The target is the anaerobic ribonucleoside-triphosphate reductase activating protein, or possibly one domain of it. It belongs to the radical SAM enzymes and switches on its partner reductase by generating a radical there.

Target sequence: MNIRGFIETSFLDWDGKISSVVFLPYCNFKCPFCDNGLLIENPEADLPEVKLEAVDDFIKRRKDFIDGIVISGGEPTIHPWLTDLIRHFKEKGMLVKLDTNGASPNQLTNLLTSKLIDYIAMDIKAPFNDKYHAAAGQKIDLGKVRESVKLIMNSGLDYEFRTTVVPTILDEPEIEAMARSIAGAKKYALQQFVPDHTLDERLRMIAPHPKEKILKMAEIAKKHIANTIVRGV

The site is built mostly from loops. One runs from E8 to K17 and exposes F11 and L12 beside the acidic D15, leading into strand residue I18. A second, D64 to D67, places F65 and I66 between two acids. F58 and R62 add a helical edge, and D35 and H197 lie at the periphery. It is therefore a greasy surface edged with charge.

The binder is a nanobody, numbered sequentially along its chain.

Starting nanobody sequence: QVQLQESGGGLVQAGGSLRLSCAASGNTSGIDAMGWYRQAPGKEREFVAAIRSSGSTYYADSVKGRFTISRDNAKNTVYLQMNSLKPEDTAVYYCASDRDGYWGQGTQVTVSS

Here is the predicted structure of the unmutated complex.
């Protein structure tokens, strides 16, 4: 198993939970706004390995405080050992949240049937058109992403969809189109764009949308998804 | 959504004390844990202390024995008593809750040597 980042304690990565976060290397997307660029390009050269034993030791020390583990990074679902890692944390008594871009619906099907995951957050990066390819940083199979949306919505699990509101890609019409495409979801989170460490350095100079505009986008999305929230504003 | 308001920061000599407060308002139902992070210039934000509604407390190793977190559940307010302050404690201190990913605007603590 290959862990390249570890946040011991987070109030911010799982609503209503105190969590640790593990970051897995590599991604099948190259999103220009990705805040985890070191995980994507040369993680084994640029990031020290986090030993699973070190994570286990932390969990043991803080089990009465930490509710669960968030598995994030690049894209966790590209790793064939992901289910074994999830099972490992479940056996330690942790709840598990999975962050995913949804590009691997077959892997999601396997994870859902294992019944090991307690919460899924899936990114919806753009409307399901050419803007999705721009947001993903390459051509991707939109049909697979749409399949993952359906799998998650029909799973019976707790879940959310989330969107980073990148100003050069997403404005109010795009947010409405995205909300319509996932209408009736349990939860949709609009996340403020953070330019500080984007994979594409050209985005580091782009000013985020003002808070008021993100709040207006949330009101637009609420027409389709009643539980729409805003983060990072 | 939850709104968090920090107060009580300031300038203090090394060895001194400060007491920070954080009041939660708005939709506070479902909050169990509240706590503090801090961020020094050029560094990543780091966990400081947390308290659950049960009264259970948790501290980063760097502050154990010097900082005490407490909570008034009726006022939805947490306090951080910071004793034996060191220059390394200089940072912006942010209150956070386990709900909705909010934290406040922060309060500056500066410890002079």
């Amino acid at each position: 198993m290959n862990i390249r980042g570890f946040i011991e304690t987070s109030f911010l990565d799982w609503d209503g939970k105190i969590s640790s976060v593990v970051f897995l290397p590599y991604c099948n997307f190259k999103c220009p706004f990705c805040d985890n660029g070191l995980l994507i390009e040369n993680p084994e050269a640029d990031l020290p390995e986090v030993k699973l034993e070190a994570v286990d030791d932390f969990i043991k020390r803080r089990k009465d405080f930490i509710d669960g583990i968030v598995i994030s990074g690049g894209e966790p679902t590209i790793h064939p050992w992901l289910t074994d890692l999830i099972r490992h944390f479940k056996e330690k008594g942790m709840l598990v949240k999975l962050d995913t871009n949804g590009a691997s619906p077959n892997q999601l099907t396997n994870l859902l049937t294992s019944k090991l995951i307690d919460y899924i957050a899936m990114d919806i990066k753009a409307p399901f058109n050419d803007k999705y390819h721009a947001a993903a940083g390459q051509k991707i199979d939109l049909g697979k992403v749409r399949e993952s949306v359906k799998l998650i919505m029909n799973s019976g699990l707790d879940y959310e969809f989330r969107t980073t509101v990148v100003p050069t890609i997403l404005d109010e019409p795009e947010i409405e189109a995205m909300a319509r495409s996932i209408a009736g979801a349990k939860k949709y989170a609009l996340q403020q764009f953070v330019p500080d460490h984007t994979l594409d350095e050209r985005l580091r100079m782009i000013a985020p949308h003002p808070k008021e505009k993100i709040l207006k986008m949330a009101e637009i999305a609420k027409k389709h998804i009643a539980n729409t929230i805003v983060r990072g504003v | 959504q939850v709104q968090l308001q920090e107060s009580g920061g300031g300038l203090v000599q090394a060895g001194g004390s400060l007491r920070l407060s954080c009041a939660a308002s708005g939709n506070t139902s479902g909050i169990d844990a509240m706590g503090w992070y801090r961020q020094a210039p050029g560094k990543e934000r780091e966990f400081v202390a947390a308290i659950r509604s049960s009264g259970s407390t948790y501290y980063a190793d760097s502050v154990k024995g010097r900082f005490t977190i407490s909570r008034d559940n009726a006022k939805n307010t947490v306090y951080l008593q910071m004793n034996s302050l060191k220059p390394e404690d200089t940072a912006v201190y942010y209150c956070a809750s386990d709900r909705d990913g909010y934290w406040g605007q922060g309060t500056q603590v500066t410890v002079s040597s």

In the starting model, framework residues Y37, F47 and W103 held the F11 and L12 region, while the CDRs covered the rest. Every structure and every ranking described here was computed; nothing was measured in the laboratory. Each design below modifies the template, meaning the best-ranked design up to that point.

## Design 1: positions 30, 52 and 98

This design combined G30->S, R52->K and D98->A. G30, in CDR1, had no steady target contact. R52, in CDR2, hydrogen-bonded to the backbone of F65 and formed a salt bridge with D67. D98, in CDR3, shared a backbone-to-backbone hydrogen bond with G16 and rested against it.

The design ranked worse, so the template stayed as it was. The model gave no reliable placement, leaving no new contacts to read. K52 keeps the positive charge, so the charge lost at position 98 may have mattered more.

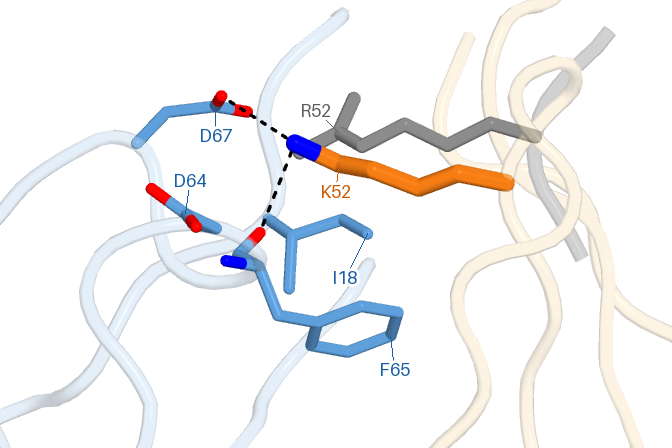
Close-up of R52->K near target residues I18, D64, F65 and D67, with the old side chain gray, the new one orange and the target blue. Here and below, any dashes link polar atoms that lie close in one sampled model; the discussion ignores those that don't recur across predictions.

## Design 2: positions 52, 97 and 102

Here R52->G was joined by S97->R + Y102->L. R52 was the partner of F65 and D67 described above. In CDR3, S97 grazed F11, and Y102 lightly touched L12, V230 and V233.

Predicted binding was weaker, and the template was kept. The binding mode could not be modelled reliably. Glycine has no side chain with which to pair with D67, a likely contributor, though the other two replacements cannot be excluded.

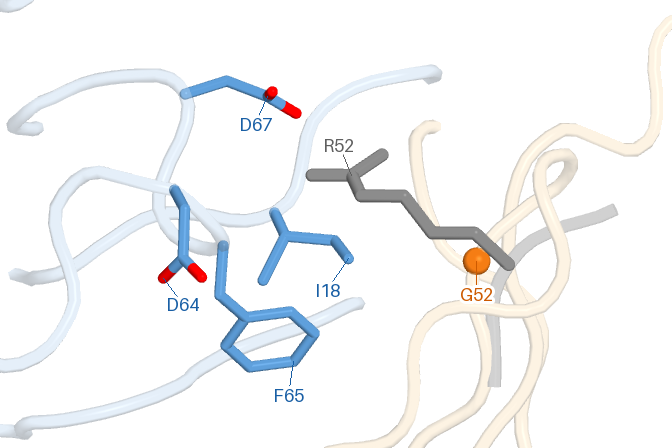
R52->G laid onto the template's pose, with target residues I18, D64, F65 and D67.

## Design 3: positions 35, 98 and 100

The replacements were G35->Y, D98->P and D100->I. G35, at the end of CDR1, only grazed F11. D98 held G16 through its backbone. D100, also in CDR3, made a backbone hydrogen bond to D15 while its negative charge sat close to that residue's own.

This was a far poorer predicted binder, and the template did not change. No trustworthy interface emerged. Tyrosine is much larger than glycine and may have crowded the surface around F11.

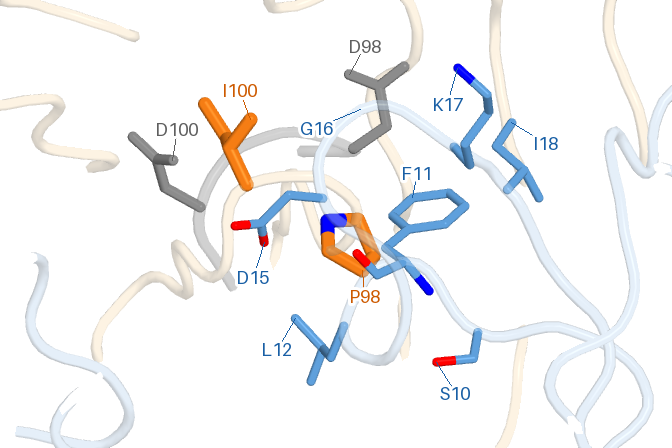
D98->P and D100->I laid onto the template's pose, with target residues S10, F11, L12, D15, G16, K17 and I18.

## Design 4: positions 33, 34 and 98

This time the template received A33->Y, M34->L and D98->E. A33, in CDR1, lay against I18, and its neighbor M34 made slight contact with F11. D98 was again the residue bonded to G16.

The replacements were predicted to impair binding, so none was carried forward. The new contacts could not be assigned with confidence. Since E98 preserves the acid and L34 is still nonpolar, the added bulk of Y33 is a reasonable suspect.

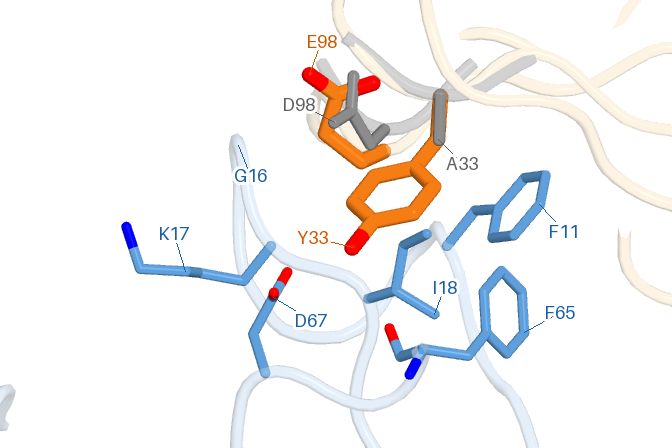
D98->E and A33->Y laid onto the template's pose, with target residues F11, G16, K17, I18, F65 and D67.

## Design 5: positions 58, 96 and 98

Y58->V, A96->F and D98->L were made together. Y58, in CDR2, covered R62, D64 and F65 and hydrogen-bonded to the backbone of D64. A96, in CDR3, sat against F11, and D98 contacted G16.

The modelled interaction got weaker, and the template stood. Its geometry was too uncertain to interpret. Phenylalanine is far larger than the alanine it replaced and may have been too big for the space facing F11.

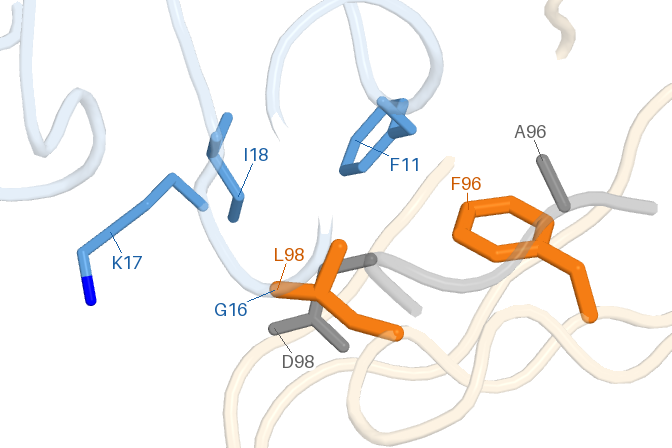
Close-up of D98->L and A96->F with target residues F11, G16, K17 and I18.

## Design 6: positions 50, 96 and 100

A50->L, A96->M and D100->N followed. A50, in CDR2, nestled against F11 and F65. A96 also met F11, while D100 bonded to D15 through its backbone.

The design ranked worse and was set aside. No dependable contacts were available for the variant. Two small alanines facing F11 had both become larger, so crowding is plausible; the effect of N100 alone cannot be judged.

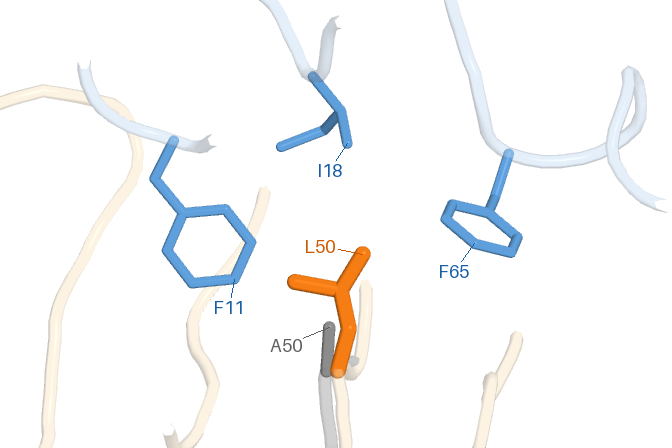
Close-up of A50->L with target residues F11, I18 and F65.

## Design 7: positions 52, 58 and 101

The set was R52->N, Y58->W and G101->W. R52 paired with D67, and Y58 covered R62, D64 and F65. G101, in CDR3, made only light contact with L12 and D15.

Predicted binding was much weaker, leaving the template in place. Again the model did not settle on a clear interface. Asparagine is neutral and cannot replace the salt bridge to D67, which may explain part of the loss.

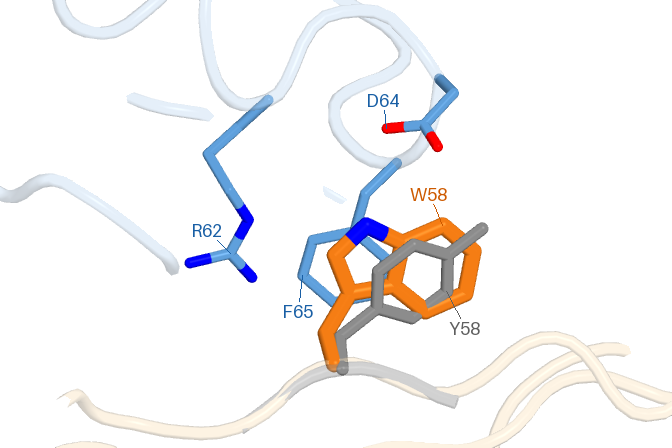
Y58->W laid onto the template's pose, with target residues R62, D64 and F65.

## Design 8: positions 52, 98 and 99

R52->G came with D98->F and R99->Y. R52 and D98 had their contacts at F65, D67 and G16, and R99, in CDR3, brushed G16.

This design ranked far worse, and the template was retained. The variant's contacts remained unresolved. All three replacements removed a charged side chain, which probably suited this charge-edged site poorly.

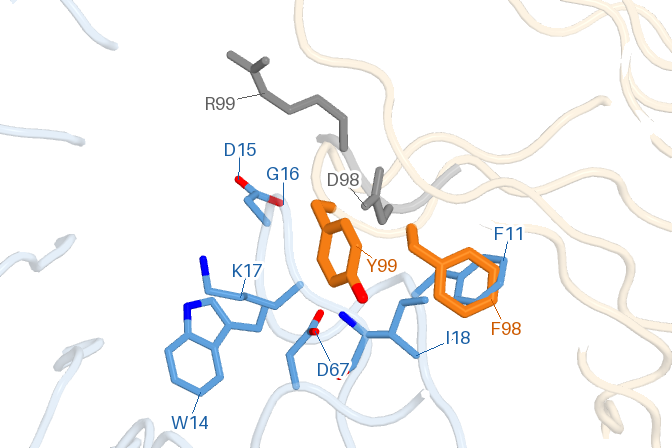
D98->F and R99->Y laid onto the template's pose, with target residues F11, W14, D15, G16, K17, I18 and D67.

## Design 9: positions 33, 35 and 50

A33->M, G35->V and A50->F were combined. These small residues line the nanobody's face toward F11, I18 and F65: A33 against I18, G35 just reaching F11, and A50 between F11 and F65.

The replacements were predicted to impair binding severely, and the template was unchanged. No reliable interface was found. All three side chains grew, so overcrowding is the simplest inference, although it cannot be pinned on one position.

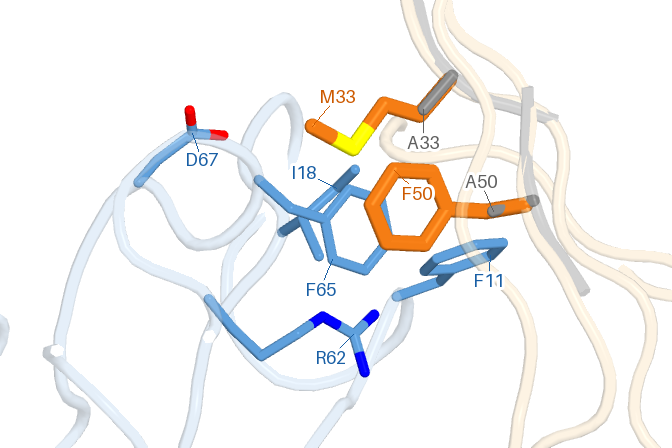
A33->M and A50->F laid onto the template's pose, with target residues F11, I18, R62, F65 and D67.

## Design 10: positions 52, 58 and 100

The next combination was R52->L, Y58->I and D100->R. It altered the salt bridge to D67, the tyrosine over R62, D64 and F65, and the acid close to D15.

It proved a far poorer predicted binder, so the template persisted. With no secure placement, the contacts do not show why. R100 might have been expected to attract D15, but any such gain was not enough here; the loss of positive charge at position 52 may have weighed more.

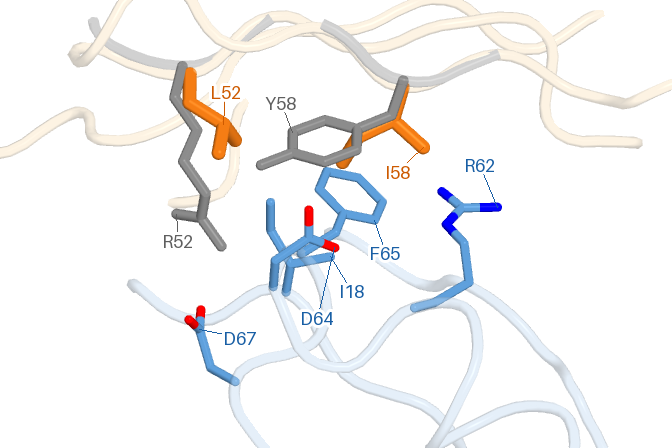
Y58->I and R52->L laid onto the template's pose, with target residues I18, R62, D64, F65 and D67.

## Design 11: positions 35, 58 and 100

G35->L, Y58->H and D100->Y were introduced together. G35 touched F11 lightly, Y58 bonded to the backbone of D64 and covered its neighbors, and D100 bonded to D15 through its backbone.

Predicted binding fell, and the template was not replaced. The model offered no firm contacts, so the cause stays open among the three replacements.

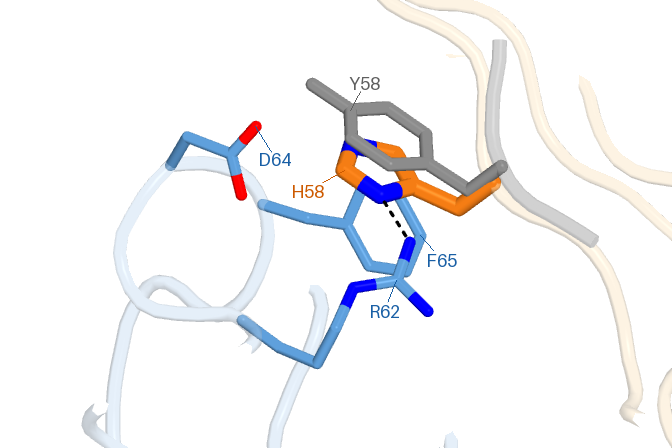
Close-up of Y58->H with target residues R62, D64 and F65.

## Design 12: positions 52, 58 and 101

R52->K + Y58->M + G101->D changed the salt-bridging arginine, the tyrosine over R62, D64 and F65, and the glycine near L12 and D15.

This design ranked better and became the new template. K52 kept the hydrogen bond to the backbone of F65 and the salt bridge with D67, and also lay against F65. M58 covered F58, R62, F65 and I66, while D101 grazed L12 and G232. S56 gained a hydrogen bond to D64, and T57 a backbone hydrogen bond to R62. Hydrogen bonds from Q1 to V230 and from Y37 to T9 were lost, as was D98's close packing with G16. Methionine's long, nonpolar side chain probably suits the greasy patch, but the three replacements were not separated.

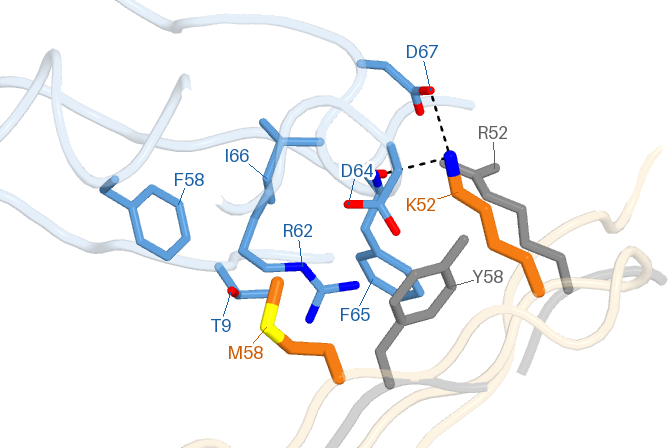
Close-up of Y58->M and R52->K with target residues T9, F58, R62, D64, F65, I66 and D67.

## Design 13: positions 52, 57 and 101

K52->L, T57->N and D101->N were applied to the new template. K52 paired with D67, T57 bonded to R62 through its backbone, and D101 touched L12 and G232 slightly.

The modelled interaction became much weaker, and the template held. No clear interface was recovered. Leucine cannot form a salt bridge with D67, a likely part of the loss.

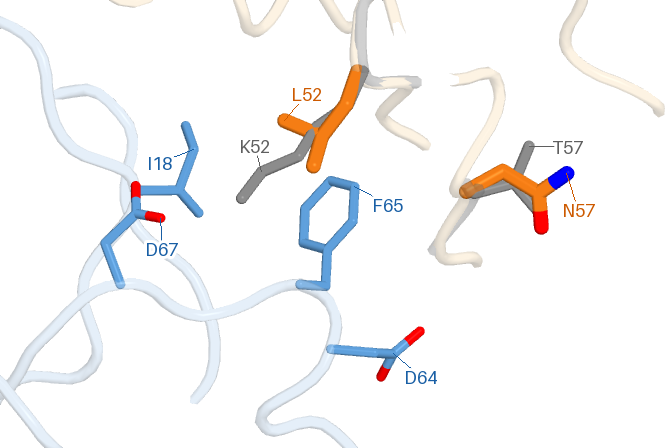
K52->L and T57->N laid onto the template's pose, with target residues I18, D64, F65 and D67.

## Design 14: positions 34, 98 and 100

This design carried M34->L, D98->E and D100->N. M34 skimmed F11, D98 kept its backbone hydrogen bond with G16, and D100 placed a negative charge close to D15.

It was a far better predicted binder and became the template. E98 retained the backbone bond and now contacted both G16 and I18. L34 still only skimmed F11, and neutral N100 touched D15 lightly. A96 lost its close contact with F11, and D61 came near E8, another negative charge. Glutamate's greater length may account for the added contact at I18, though the gain belongs to the set.

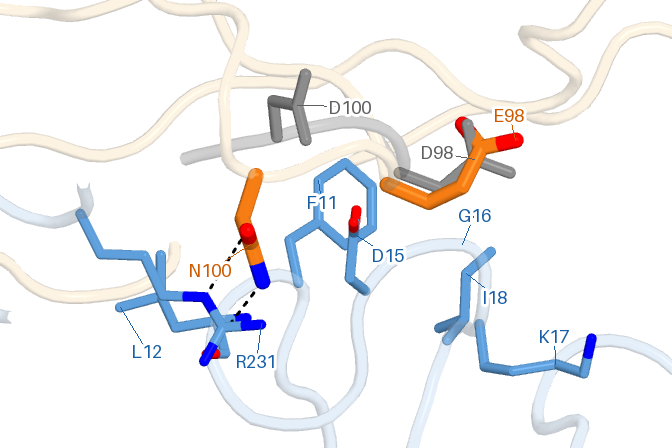
Close-up of D98->E and D100->N with target residues F11, L12, D15, G16, K17, I18 and R231.

## Design 15: positions 58, 98 and 100

M58->R, E98->L and N100->D were tested together. M58 now covered T9, F58, R62, F65 and I66; E98 engaged G16 and I18; N100 lightly met D15.

The design ranked far worse, so the template remained. Its contacts could not be modelled dependably. Arginine brings a positive charge to a mostly nonpolar patch that already contains R62, a probable mismatch.

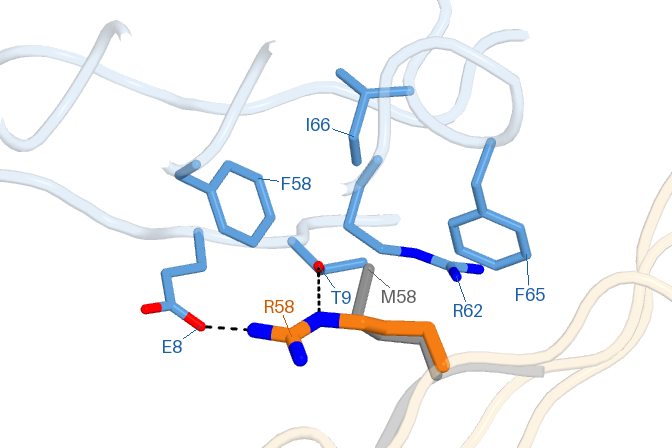
Close-up of M58->R with target residues E8, T9, F58, R62, F65 and I66.

## Design 16: positions 57, 58 and 98

The replacements were T57->F, M58->S and E98->H, affecting the backbone bond to R62, the methionine over the greasy patch, and the glutamate at G16 and I18.

Predicted binding was weaker, and the template was kept. This time the interface was readable. F57 preserved the backbone bond to R62, and H98 preserved the one with G16 while touching F11, G16 and I18. S56 gained contact with F65. S58 hydrogen-bonded to T9 but reached only T9 and F65, losing F58, R62 and I66. Serine's small size plausibly explains that lost coverage.

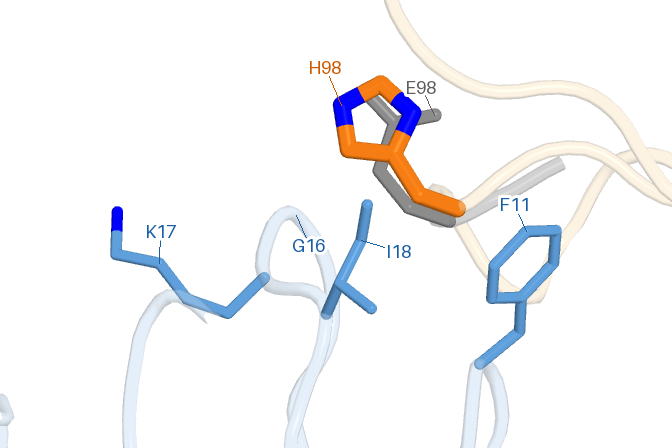
Close-up of E98->H with target residues F11, G16, K17 and I18.

## Design 17: positions 50, 96 and 98

A50->D, A96->L and E98->D changed the alanine against F11 and F65, the alanine now just grazing F11, and the glutamate at G16 and I18.

The result was a far poorer predicted binder, and the template stayed. No sound placement was obtained. Aspartate puts a charge against two aromatic residues, which is likely unfavorable, although the other replacements may have contributed.

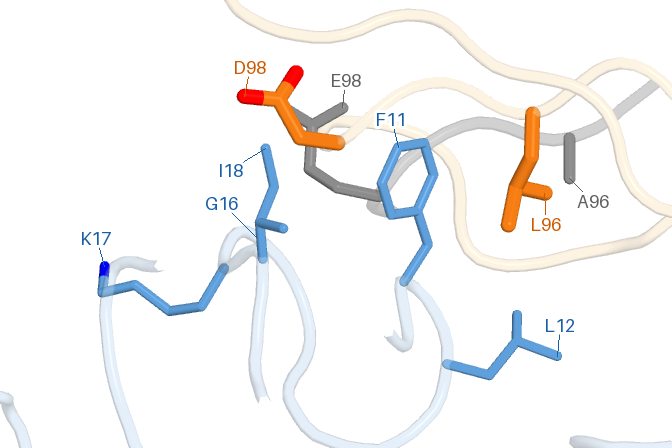
Close-up of E98->D and A96->L with target residues F11, L12, G16, K17 and I18.

## The best design

The best-ranked design was the fourteenth, predicted to bind far better than the starting nanobody. It carries M34->L, R52->K, Y58->M, D98->E, D100->N and G101->D.

Best design sequence: QVQLQESGGGLVQAGGSLRLSCAASGNTSGIDALGWYRQAPGKEREFVAAIKSSGSTMYADSVKGRFTISRDNAKNTVYLQMNSLKPEDTAVYYCASERNDYWGQGTQVTVSS

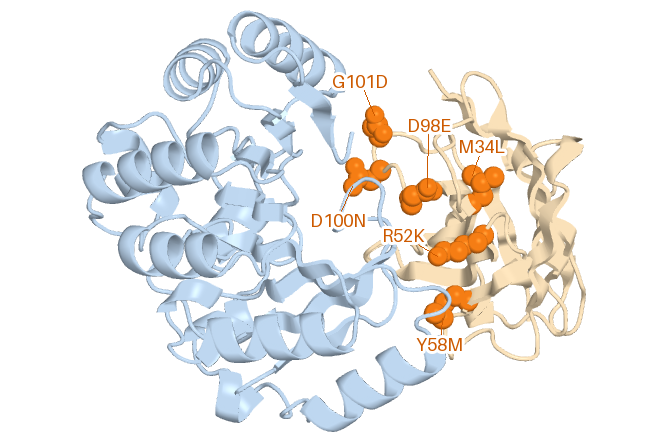
The whole final complex, with the target pale blue, the binder pale orange, and side chains that differ from the start shown as orange spheres.

## What this target wants from a binder

The predictions favor a positive side chain at position 52, facing F65 and D67. Lysine appears in both improved designs, and every neutral replacement there accompanied a loss. Lysine also appeared in one weaker design, so it is not sufficient alone.

At position 58, methionine covers F58, F65 and I66 well, and tyrosine served the starting design. Valine, isoleucine, tryptophan, histidine, arginine and serine all came with losses, so being nonpolar is not enough.

Position 98 favors an acid, with glutamate in the best design. The contacts do not fully explain this, because histidine kept the bond to G16 in a weaker design.

Positions 33, 35, 50 and 96 are best left small: every larger side chain tried there came with weaker predicted binding, as did the charge at position 50. Y37, F47 and W103, never varied, keep their contacts around T9, F11 and L12.

Positions 34, 100 and 101 are less certain. L34 and N100 occur in both weaker and stronger designs, and D101 lies near the acidic D15 without an obvious benefit. Since replacements always came in threes, these are leanings to test singly, not rules.